# A Nanobody on a CBM-cenC Domain: Mutants in Sequence

The target is a CBM-cenC domain-containing protein from Mesorhizobium sp.

Target sequence, numbered from its first residue: MRAALRTVLFSRGFGPELITNGTFDTDLTGWTDSDTGTGESTWSAGAMRLVGVDASNRARRSQVKTLVSGRTYRITFDYVASSGAASIAVGTAVGSASMVSISGPLGIGFFVASQTSVTITAMTGSGGGDVTFDNITLKEQL

Starting nanobody, numbered straight along the chain: QVQLQESGGGLVQAGGSLRLSCAASGNTRGLRIMGWYRQAPGKEREFVAAITIRGLTAYADSVKGRFTISRDNAKNTVYLQMNSLKPEDTAVYYCASGSGLYWGQGTQVTVSS

Computed backbone of the complex, before any changes:
């Protein structure tokens, strides 16, 4: 009884993890450096740290995923800003937020993939920021 | 499911010190960035301090130099050492995960002049 009910409830959950290196245990492998100007994206103490100054000087890291157009996905992440702000943007290219942009206070968002090639960008805001991300996940909502 | 429980709050005179603790239980594997927030009566909840799994820290400007966040990963516990306390530090202090999805119930800190 409980096993069958638990299976039904959790099988409506989510597919497998789709992010490459979302916990940053040793480095930022899998996350392309797309910093602009004086923006700095670095590995720091088991996390991804983004330091940006303004709209022309952004820290940015991105990952391209092949998804199924028309399906719904959930992205989650840990996030702390010592100053300013940053977001996770999901779209058609580096920095594009055409599918979703999540800047908090909750590190969770949903989107429908509008095409198969989807770019996930962590980036500092136009006003700059010193922000740390960890535990970034992407899963299909089943 | 994760539960966060704060402790160590209380009444203290200005200039004094308190140490808050946040014990995490349940499925704690996803608790990588942890933080402290506070809310004074009639005000919005505000960020105080945060720490990554390997010890990188961040602080609100209002507490830099006075507060220190630390963690003991073996105990799944995060600490906030609060020194040189001021009446404006009076608030309910909350422990939270970096995603903002998990929050403790809060512990009251009252700083008298």
């Amino acid at each position: 009884m409980r096993a069958a009910l638990r299976t039904v409830l959790f099988s409506r959950g989510f597919g497998p993890e789709l992010i490459t290196n979302g916990t940053f245990d040793t480095d930022l492998t899998g996350w392309t450096d797309s910093d602009t100007g004086t923006g700095e994206s670095t590995w720091s103490a088991g996390a991804m740290r983004l330091v940006g100054v303004d709209a022309s000087n952004r820290a940015r890291r991105s990952q391209v995923k092949t998804l199924v157009s028309g399906r719904t996905y959930r992205i989650t992440f840990d996030y702390v800003a010592s100053s300013g702000a940053a977001s996770i943007a999901v779209g058609t290219a580096v920095g594009s937020a055409s599918m979703v942009s999540i800047s908090g206070p909750l590190g969770i968002g949903f989107f429908v993939a509008s095409q198969t090639s989807v770019t996930i960008t962590a980036m500092t805001g136009s006003g700059g920021g010193d922000v740390t991300f960890d535990n970034i996940t992407l899963k299909e909502q089943l | 499911q994760v539960q966060l429980q704060e402790s160590g709050g209380g009444l203290v005179q200005a200039g004094g010190s308190l140490r808050l603790s946040c014990a995490a239980s349940g499925n704690t594997r996803g608790l990588r960035i942890m933080g402290w927030y506070r809310q004074a009566p009639g005000k919005e909840r505000e960020f105080v301090a945060a720490i990554t799994i390997r010890g990188l820290t961040a602080y609100a400007d209002s507490v830099k130099g006075r507060f220190t966040i630390s963690r003991d990963n073996a105990k799944n516990t995060v600490y906030l050492q609060m020194n040189s306390l001021k009446p404006e530090d009076t608030a309910v202090y909350y422990c939270a995960s970096g995603s903002g999805l998990y929050w403790g119930q809060g512990t009251q800190v009252t700083v008298s002049s």

Every structure and every outcome described here is a model's prediction, not a laboratory measurement.

## 1. R54E/S99D

R54, in the binder's CDR2, hydrogen-bonds through its side chain to the backbone of target D25 and lies against A45 and G46. S99, in CDR3, pairs backbone to backbone with target G107. Where R54E/S99D is made, this binder's predicted affinity slips by a wide margin, and the template stays as it was. The model finds no reliable placement for either new residue. A likely reason is that E54 brings negative charge towards acidic D25, where R54 had brought positive.

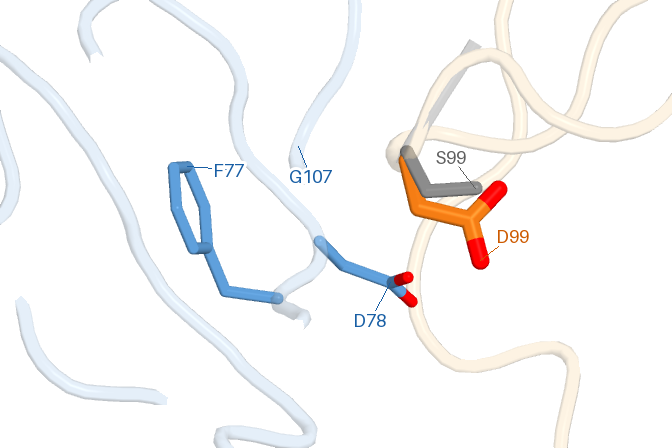
The S99D swap laid onto the earlier design's pose, with the old side chain gray, the new one orange and target residues F77, D78 and G107 blue. Throughout, dashed lines are the polar contacts of just the one model drawn; the text follows the consensus of the predictions, so the two can differ.

## 2. G98V/G100L

Both glycines sit in CDR3. G98 pairs backbone to backbone with target Y79, while G100 only comes near P105 and L106. As a variant of the template, G98V/G100L is predicted to be a far weaker binder of the target, and it is not carried forward. Neither new side chain settles dependably. Perhaps V98 crowds a spot where glycine let the two backbones meet, though the pair leaves the blame unassigned.

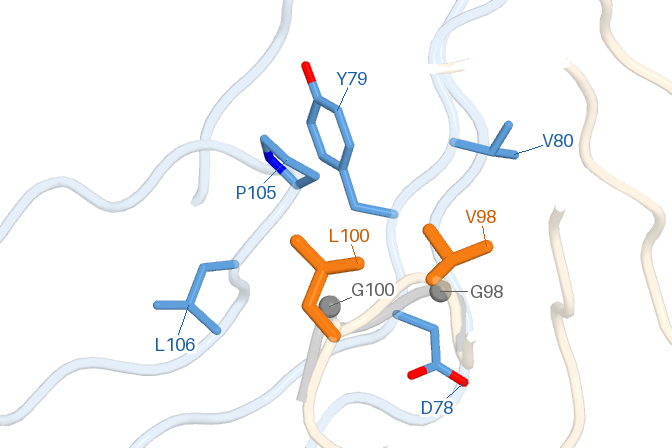
G98V and G100L near target residues D78, Y79, V80, P105 and L106.

## 3. I53E/G98V/S99Y

I53, in CDR2, sits loosely near target D134. G98 and S99 hold their backbone pairings with Y79 and G107. I53E/G98V/S99Y on the target: probable impairment, and a large one by prediction. The template is kept. No trustworthy contacts emerge for the three new residues. One plausible cost is E53's negative charge close to D134, but three swaps together cannot be told apart.

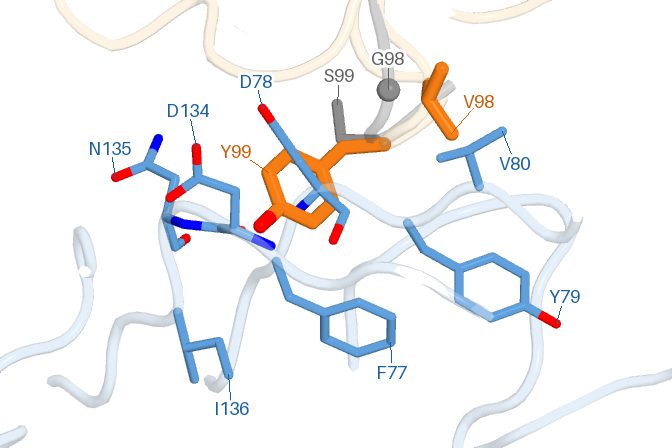
S99Y and G98V laid onto the earlier design's pose, near target residues F77, D78, Y79, V80, D134, N135 and I136.

## 4. T52K/R54N/S99N

T52, in CDR2, lies near target A45, A47 and T132 without firm contact. R54 holds the backbone of D25, and S99 pairs with G107. Binding is evaluated computationally for T52K/R54N/S99N, which is predicted to hurt binding severely, so the template stands. The new residues have no dependable position. N54 is shorter than arginine and uncharged, so it may fail to replace R54's reach to D25.

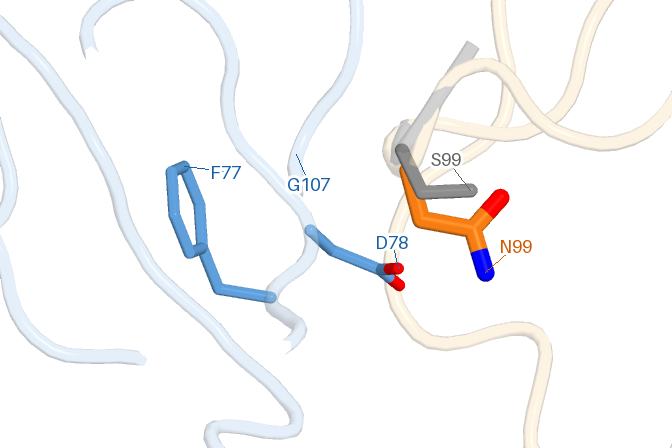
The S99N swap laid onto the earlier design's pose, with target residues F77, D78 and G107.

## 5. R32F/I33T/L56E

R32, in CDR1, forms salt bridges with target D25 and D134 and also bonds to the backbone of T23. Its neighbor I33 packs among D78, V80, T132 and D134, and its backbone bonds to D78. L56, in CDR2, hovers near S44, A45, R49 and T132. Where R32F/I33T/L56E is made, the binder's affinity is expected to slip a long way, and the template does not change. The interface is not modelled reliably. F32 has no charge to offer the two aspartates, which is a probable part of the loss.

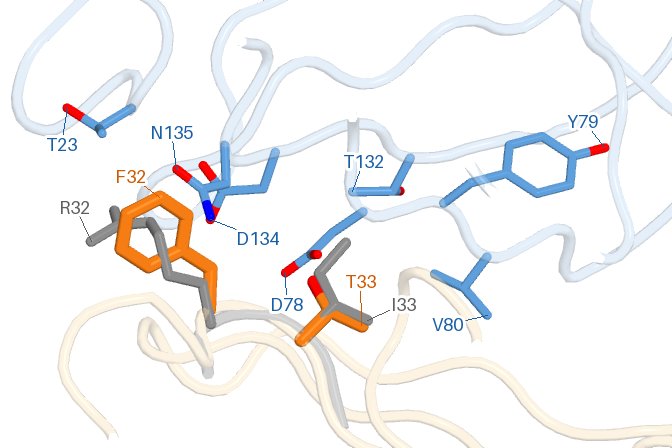
R32F and I33T laid onto the earlier design's pose, with target residues T23, D78, Y79, V80, T132, D134 and N135.

## 6. I53L/G98R/S99Q

The same three positions as in mutant 3 change again: I53 near D134, G98 paired with Y79, and S99 paired with G107. As a variant of the template, I53L/G98R/S99Q is predicted to be a weaker binder of the target, and it is set aside. L53 finds no lasting partner, R98 only nears D78 and N135, and Q99 makes loose approaches from T76 to N135. Both backbone pairings vanish, as does the binder's packing of I33 on T132 and F47 on V80. Added bulk at 98 and 99 may hold the loop off the target.

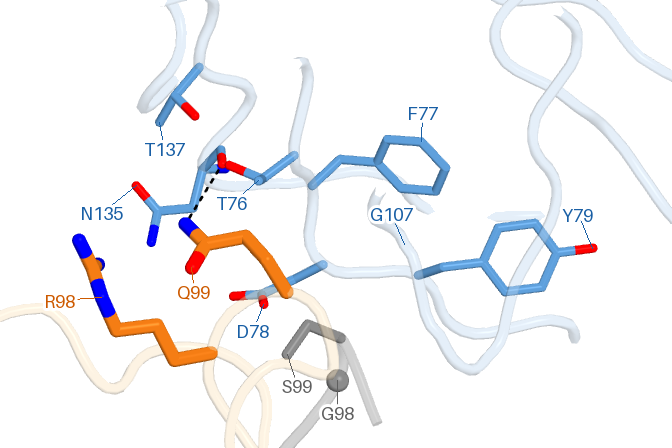
S99Q and G98R near target residues T76, F77, D78, Y79, G107, L106's neighbor N135 and T137.

## 7. R54K/G100L

R54 again starts from its bond to the backbone of D25 and its packing on A45 and G46, and G100 from its loose position by P105 and L106. R54K/G100L on the target: probable improvement, predicted to be large. This mutant becomes the template. K54 keeps every contact that R54 had. L100 now packs on P105, while the binder's L101 gains I108 and its Y102 gains R6. The extra nonpolar surface in CDR3 is a reasonable explanation, though the pair does not isolate it.

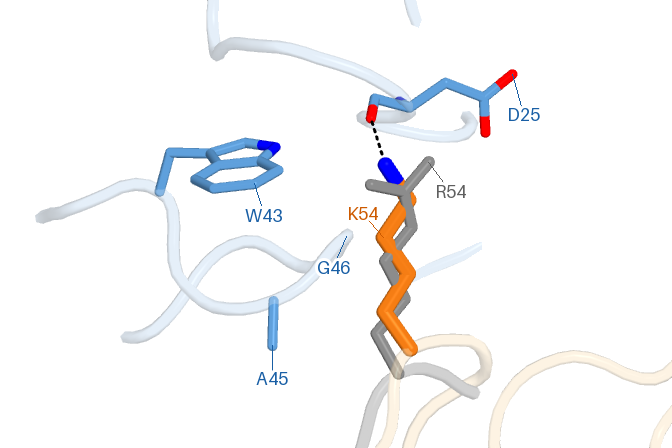
R54K near target residues D25, W43, A45 and G46.

## 8. G30Y/A58N

G30, in CDR1, bonds through its backbone to target N135. A58, in CDR2, lies near V80 and S82. Binding is evaluated computationally for G30Y/A58N, which is predicted to help binding, and the mutant becomes the template. Y30 stays near D78 and N135 but loses the backbone bond. N58 packs on V80 and S82, and Y102 lets go of R6. The larger residue at 58 probably fills space better, but Y30's share is unknown.

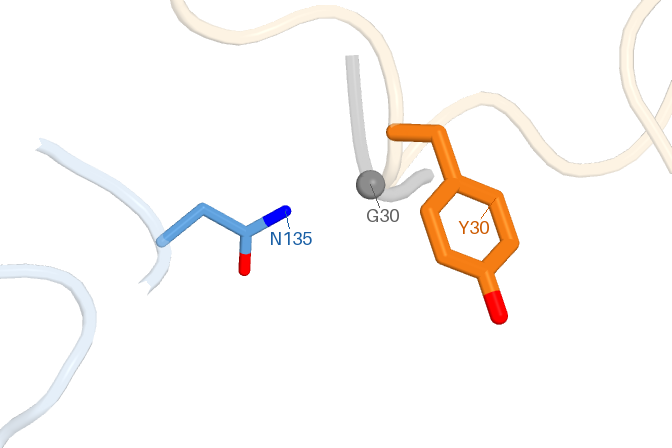
G30Y near target residue N135.

## 9. Y30R/S99G

Y30 sits near target D78 and N135. S99 now has two backbone bonds, to D78 and G107. Where Y30R/S99G is made, the binder's predicted affinity slips, and the template is retained. G99 keeps both backbone bonds, and R30 stays near D78 and N135 while also approaching T76. These contacts do not explain the loss.

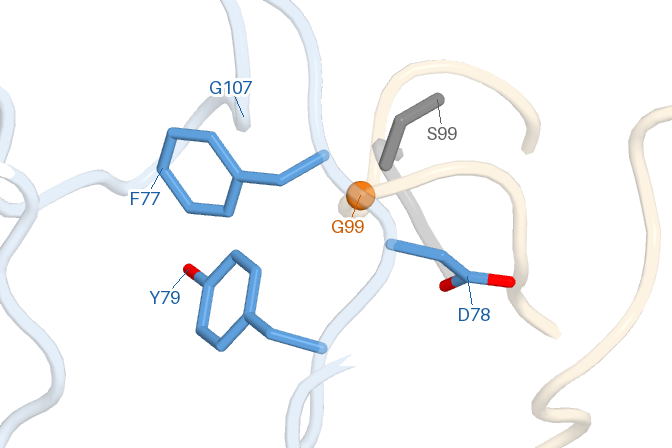
S99G near target residues F77, D78, Y79 and G107.

## 10. I33D/L100Y

I33 packs among target D78, Y79, V80, T132 and D134, and L100 packs on P105. As a variant of the template, I33D/L100Y is predicted to be a far weaker binder of the target, and it goes no further. The new side chains cannot be placed with any certainty. D33 would put negative charge beside D78 and D134, a likely source of repulsion.

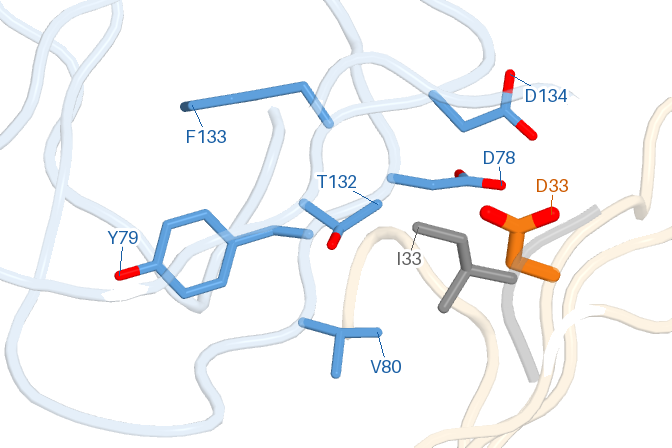
I33D near target residues D78, Y79, V80, T132, F133 and D134.

## 11. R32S/A50I/L56S

R32 still bridges target D25 and D134 and bonds to the backbone of T23. A50, in CDR2, packs on V80, and L56 lies near S44 and A45. R32S/A50I/L56S on the target: probable impairment, large by prediction. The template remains. The model commits to no stable contacts here. S32 is short and uncharged, so it probably cannot replace the salt bridges.

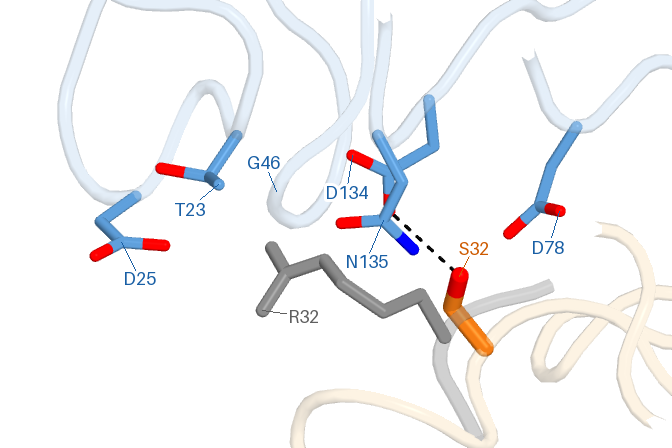
R32S near target residues T23, D25, G46, D78, D134 and N135.

## 12. R32S/L56F

The bridging R32 and the loosely placed L56 change again, this time with A50 untouched. Binding is evaluated computationally for R32S/L56F, which is predicted to hurt binding badly, and the template holds. Again no firm arrangement appears. The missing charge at 32 remains a fair suspicion, and A50I is not needed for a loss of this size.

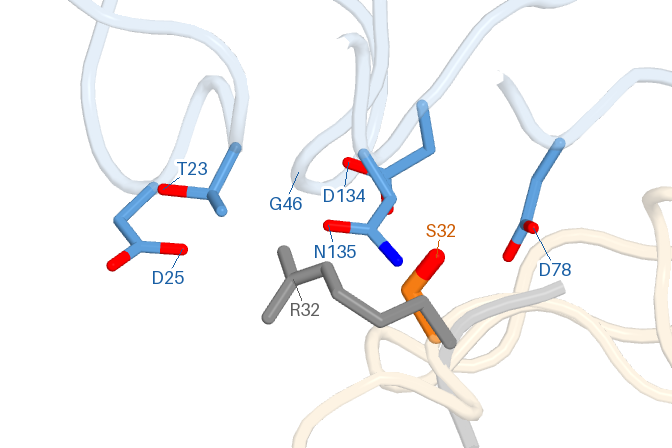
R32S laid onto the earlier design's pose, with target residues T23, D25, G46, D78, D134 and N135.

## 13. Y30N/R32H

Y30 lies near target D78 and N135, next to the R32 that bridges D25 and D134. Where Y30N/R32H is made, the binder's affinity is predicted to slip heavily, and the template is unchanged. Neither residue gains a reliable position. Histidine is shorter than arginine and usually mostly neutral, so it is probably a poor substitute between two aspartates.

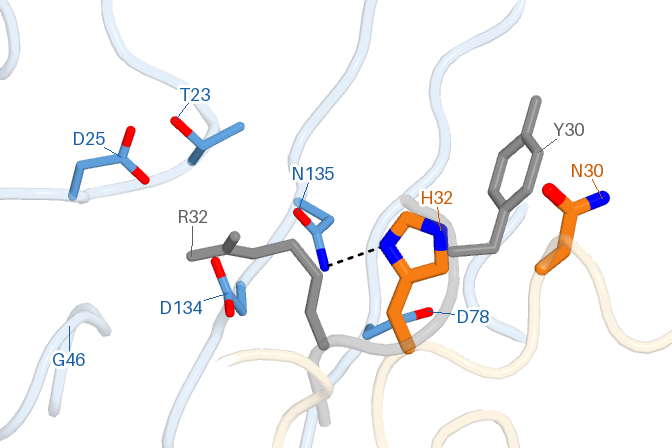
R32H and Y30N near target residues T23, D25, G46, D78, D134 and N135.

## 14. I33Y/N58L

I33 sits in its cluster of target residues from D78 to D134, and N58 packs on V80 and S82. As a variant of the template, I33Y/N58L is predicted to be a much weaker binder of the target, and it is dropped. The modelled interface is too uncertain to read. Tyrosine may be too large for the space isoleucine fills, but N58L could equally be responsible.

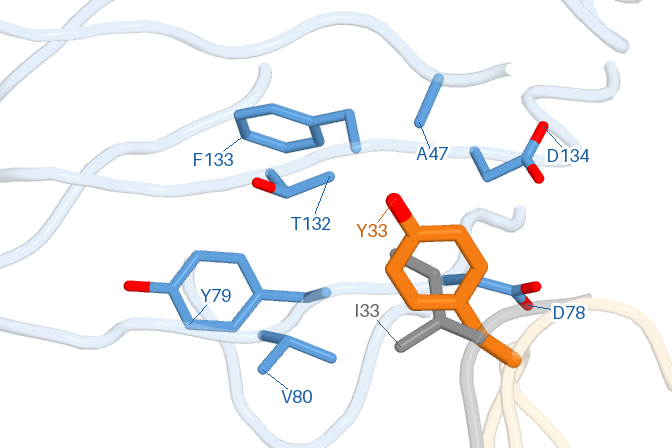
I33Y near target residues A47, D78, Y79, V80, T132, F133 and D134.

## 15. R32Y/L100A

R32 holds its two salt bridges, and L100 packs on target P105. R32Y/L100A on the target: probable impairment, again large by prediction. The template stays in place. No dependable contacts replace the old ones. Y32 can offer polarity but not positive charge, which may be what D25 and D134 require.

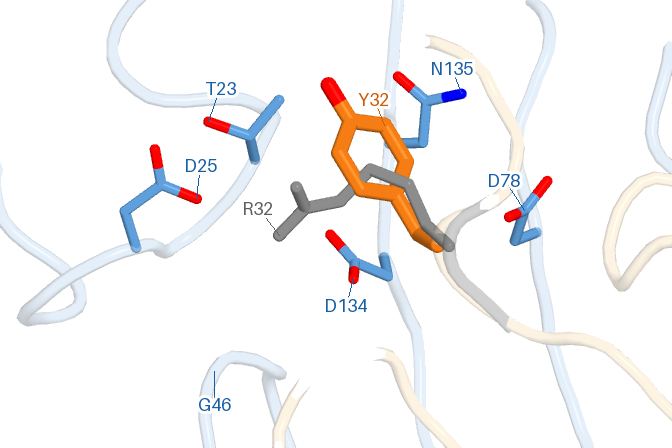
R32Y laid onto the earlier design's pose, with target residues T23, D25, G46, D78, D134 and N135.

## 16. R32H/L101F

R32 keeps the same contacts, and L101, in CDR3, packs on target L106 and I108. Binding is evaluated computationally for R32H/L101F, which is predicted to hurt binding greatly, so the template carries on. The model gives neither residue a clear place. Weakened charge at 32 is again a plausible cause, with F101's part unresolved.

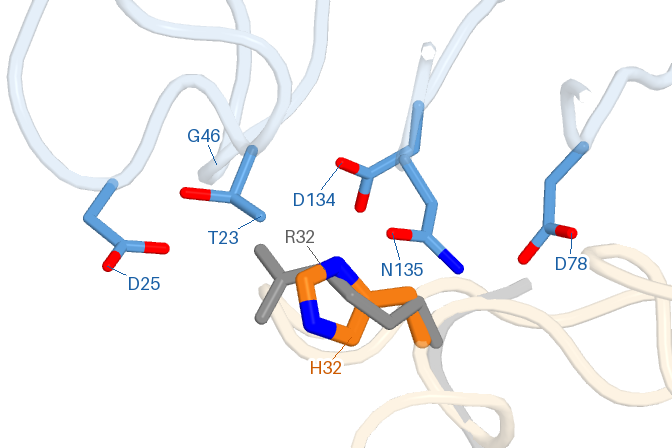
R32H laid onto the earlier design's pose, with target residues T23, D25, G46, D78, D134 and N135.

## 17. R32K/L56R

R32 bridges target D25 and D134, and L56 lies near S44 and A45. Where R32K/L56R is made, the binder's predicted affinity slips sharply, and the template is kept. Contacts for both residues are unresolved. Lysine keeps the positive charge, so charge loss at 32 cannot be the reason. L56R is a candidate, but nothing here isolates it.

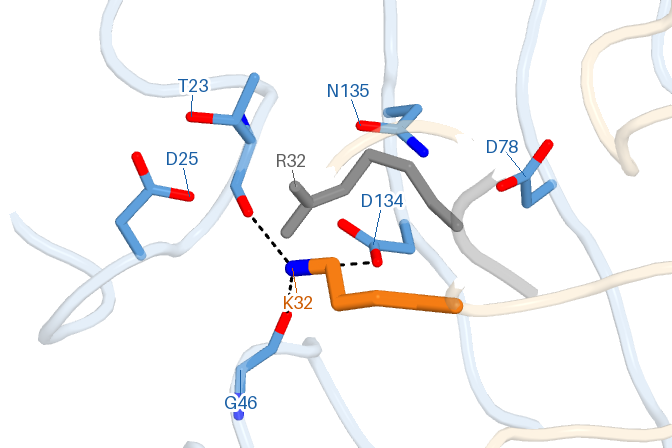
R32K near target residues T23, D25, G46, D78, D134 and N135.

## 18. R32K/T52F/S99G

R32 has its salt bridges and its bond to the backbone of T23. T52 bonds to the backbone of target A45, and S99 has its backbone bonds to D78 and G107. As a variant of the template, R32K/T52F/S99G is predicted to be a far stronger binder of the target, and it becomes the template. The binder shifts its pose. K32 keeps both salt bridges and bonds to the backbones of T23 and G46. F52 packs on A45, A47 and T132, while G99 bonds through its backbone to T76 and D78. The binder's R29 gains a salt bridge with D25 and a hydrogen bond to T23, and Y30 regains a backbone bond to N135. In exchange, I33 loses its backbone bond to D78, and F47 and A50 leave V80. F52's nonpolar ring suits the two alanines, a likely contribution that the trio does not prove.

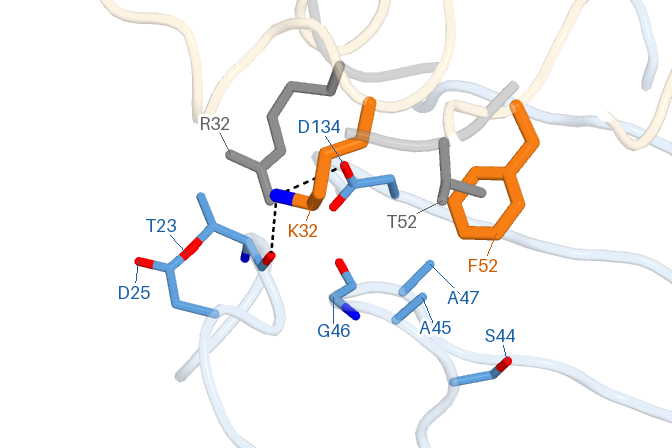
R32K and T52F near target residues T23, D25, S44, A45, G46, A47 and D134.

## The overall best design

The best design is mutant 18, predicted to bind far more strongly than the start. It carries G30Y, R32K, T52F, R54K, A58N, S99G and G100L.

Best design: QVQLQESGGGLVQAGGSLRLSCAASGNTRYLKIMGWYRQAPGKEREFVAAIFIKGLTNYADSVKGRFTISRDNAKNTVYLQMNSLKPEDTAVYYCASGGLLYWGQGTQVTVSS

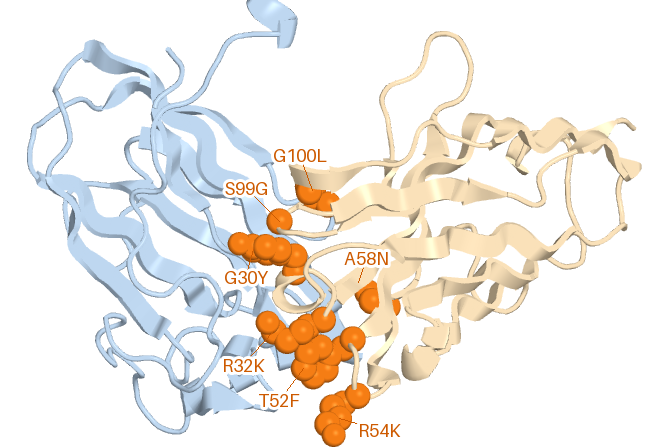
The whole complex, with the target pale blue, the binder pale orange and the side chains that differ from the start shown as orange spheres.

## What this target wants from a binder

The predictions favor positive charge at binder position 32, facing target D25 and D134. Phenylalanine, serine, histidine and tyrosine all fail there, though always in company. Lysine fails beside L56R and succeeds beside T52F and S99G, so charge seems necessary but not sufficient. Position 54 also favors a long, positive side chain: lysine keeps arginine's contacts, while the mutants with glutamate or asparagine fall.

Isoleucine suits position 33, where threonine, aspartate and tyrosine all belong to losing mutants. Phenylalanine at 52 offers a nonpolar face to A45 and A47, and asparagine at 58 packs well near V80.

In CDR3, the predictions favor glycine at 98, a small residue at 99, and leucine at 100 and 101. Serine and glycine both work at 99, although glycine also appears in one losing pair. Tyrosine at 30 belongs to the best design, and both of its tested replacements lose.

What to avoid is acidic side chains near D25, D78 and D134, bulk at 98 and 99, and changes to L56, since all four tried there fall. Most of these swaps were tested together, so each lesson is a lead to test singly, not a settled rule.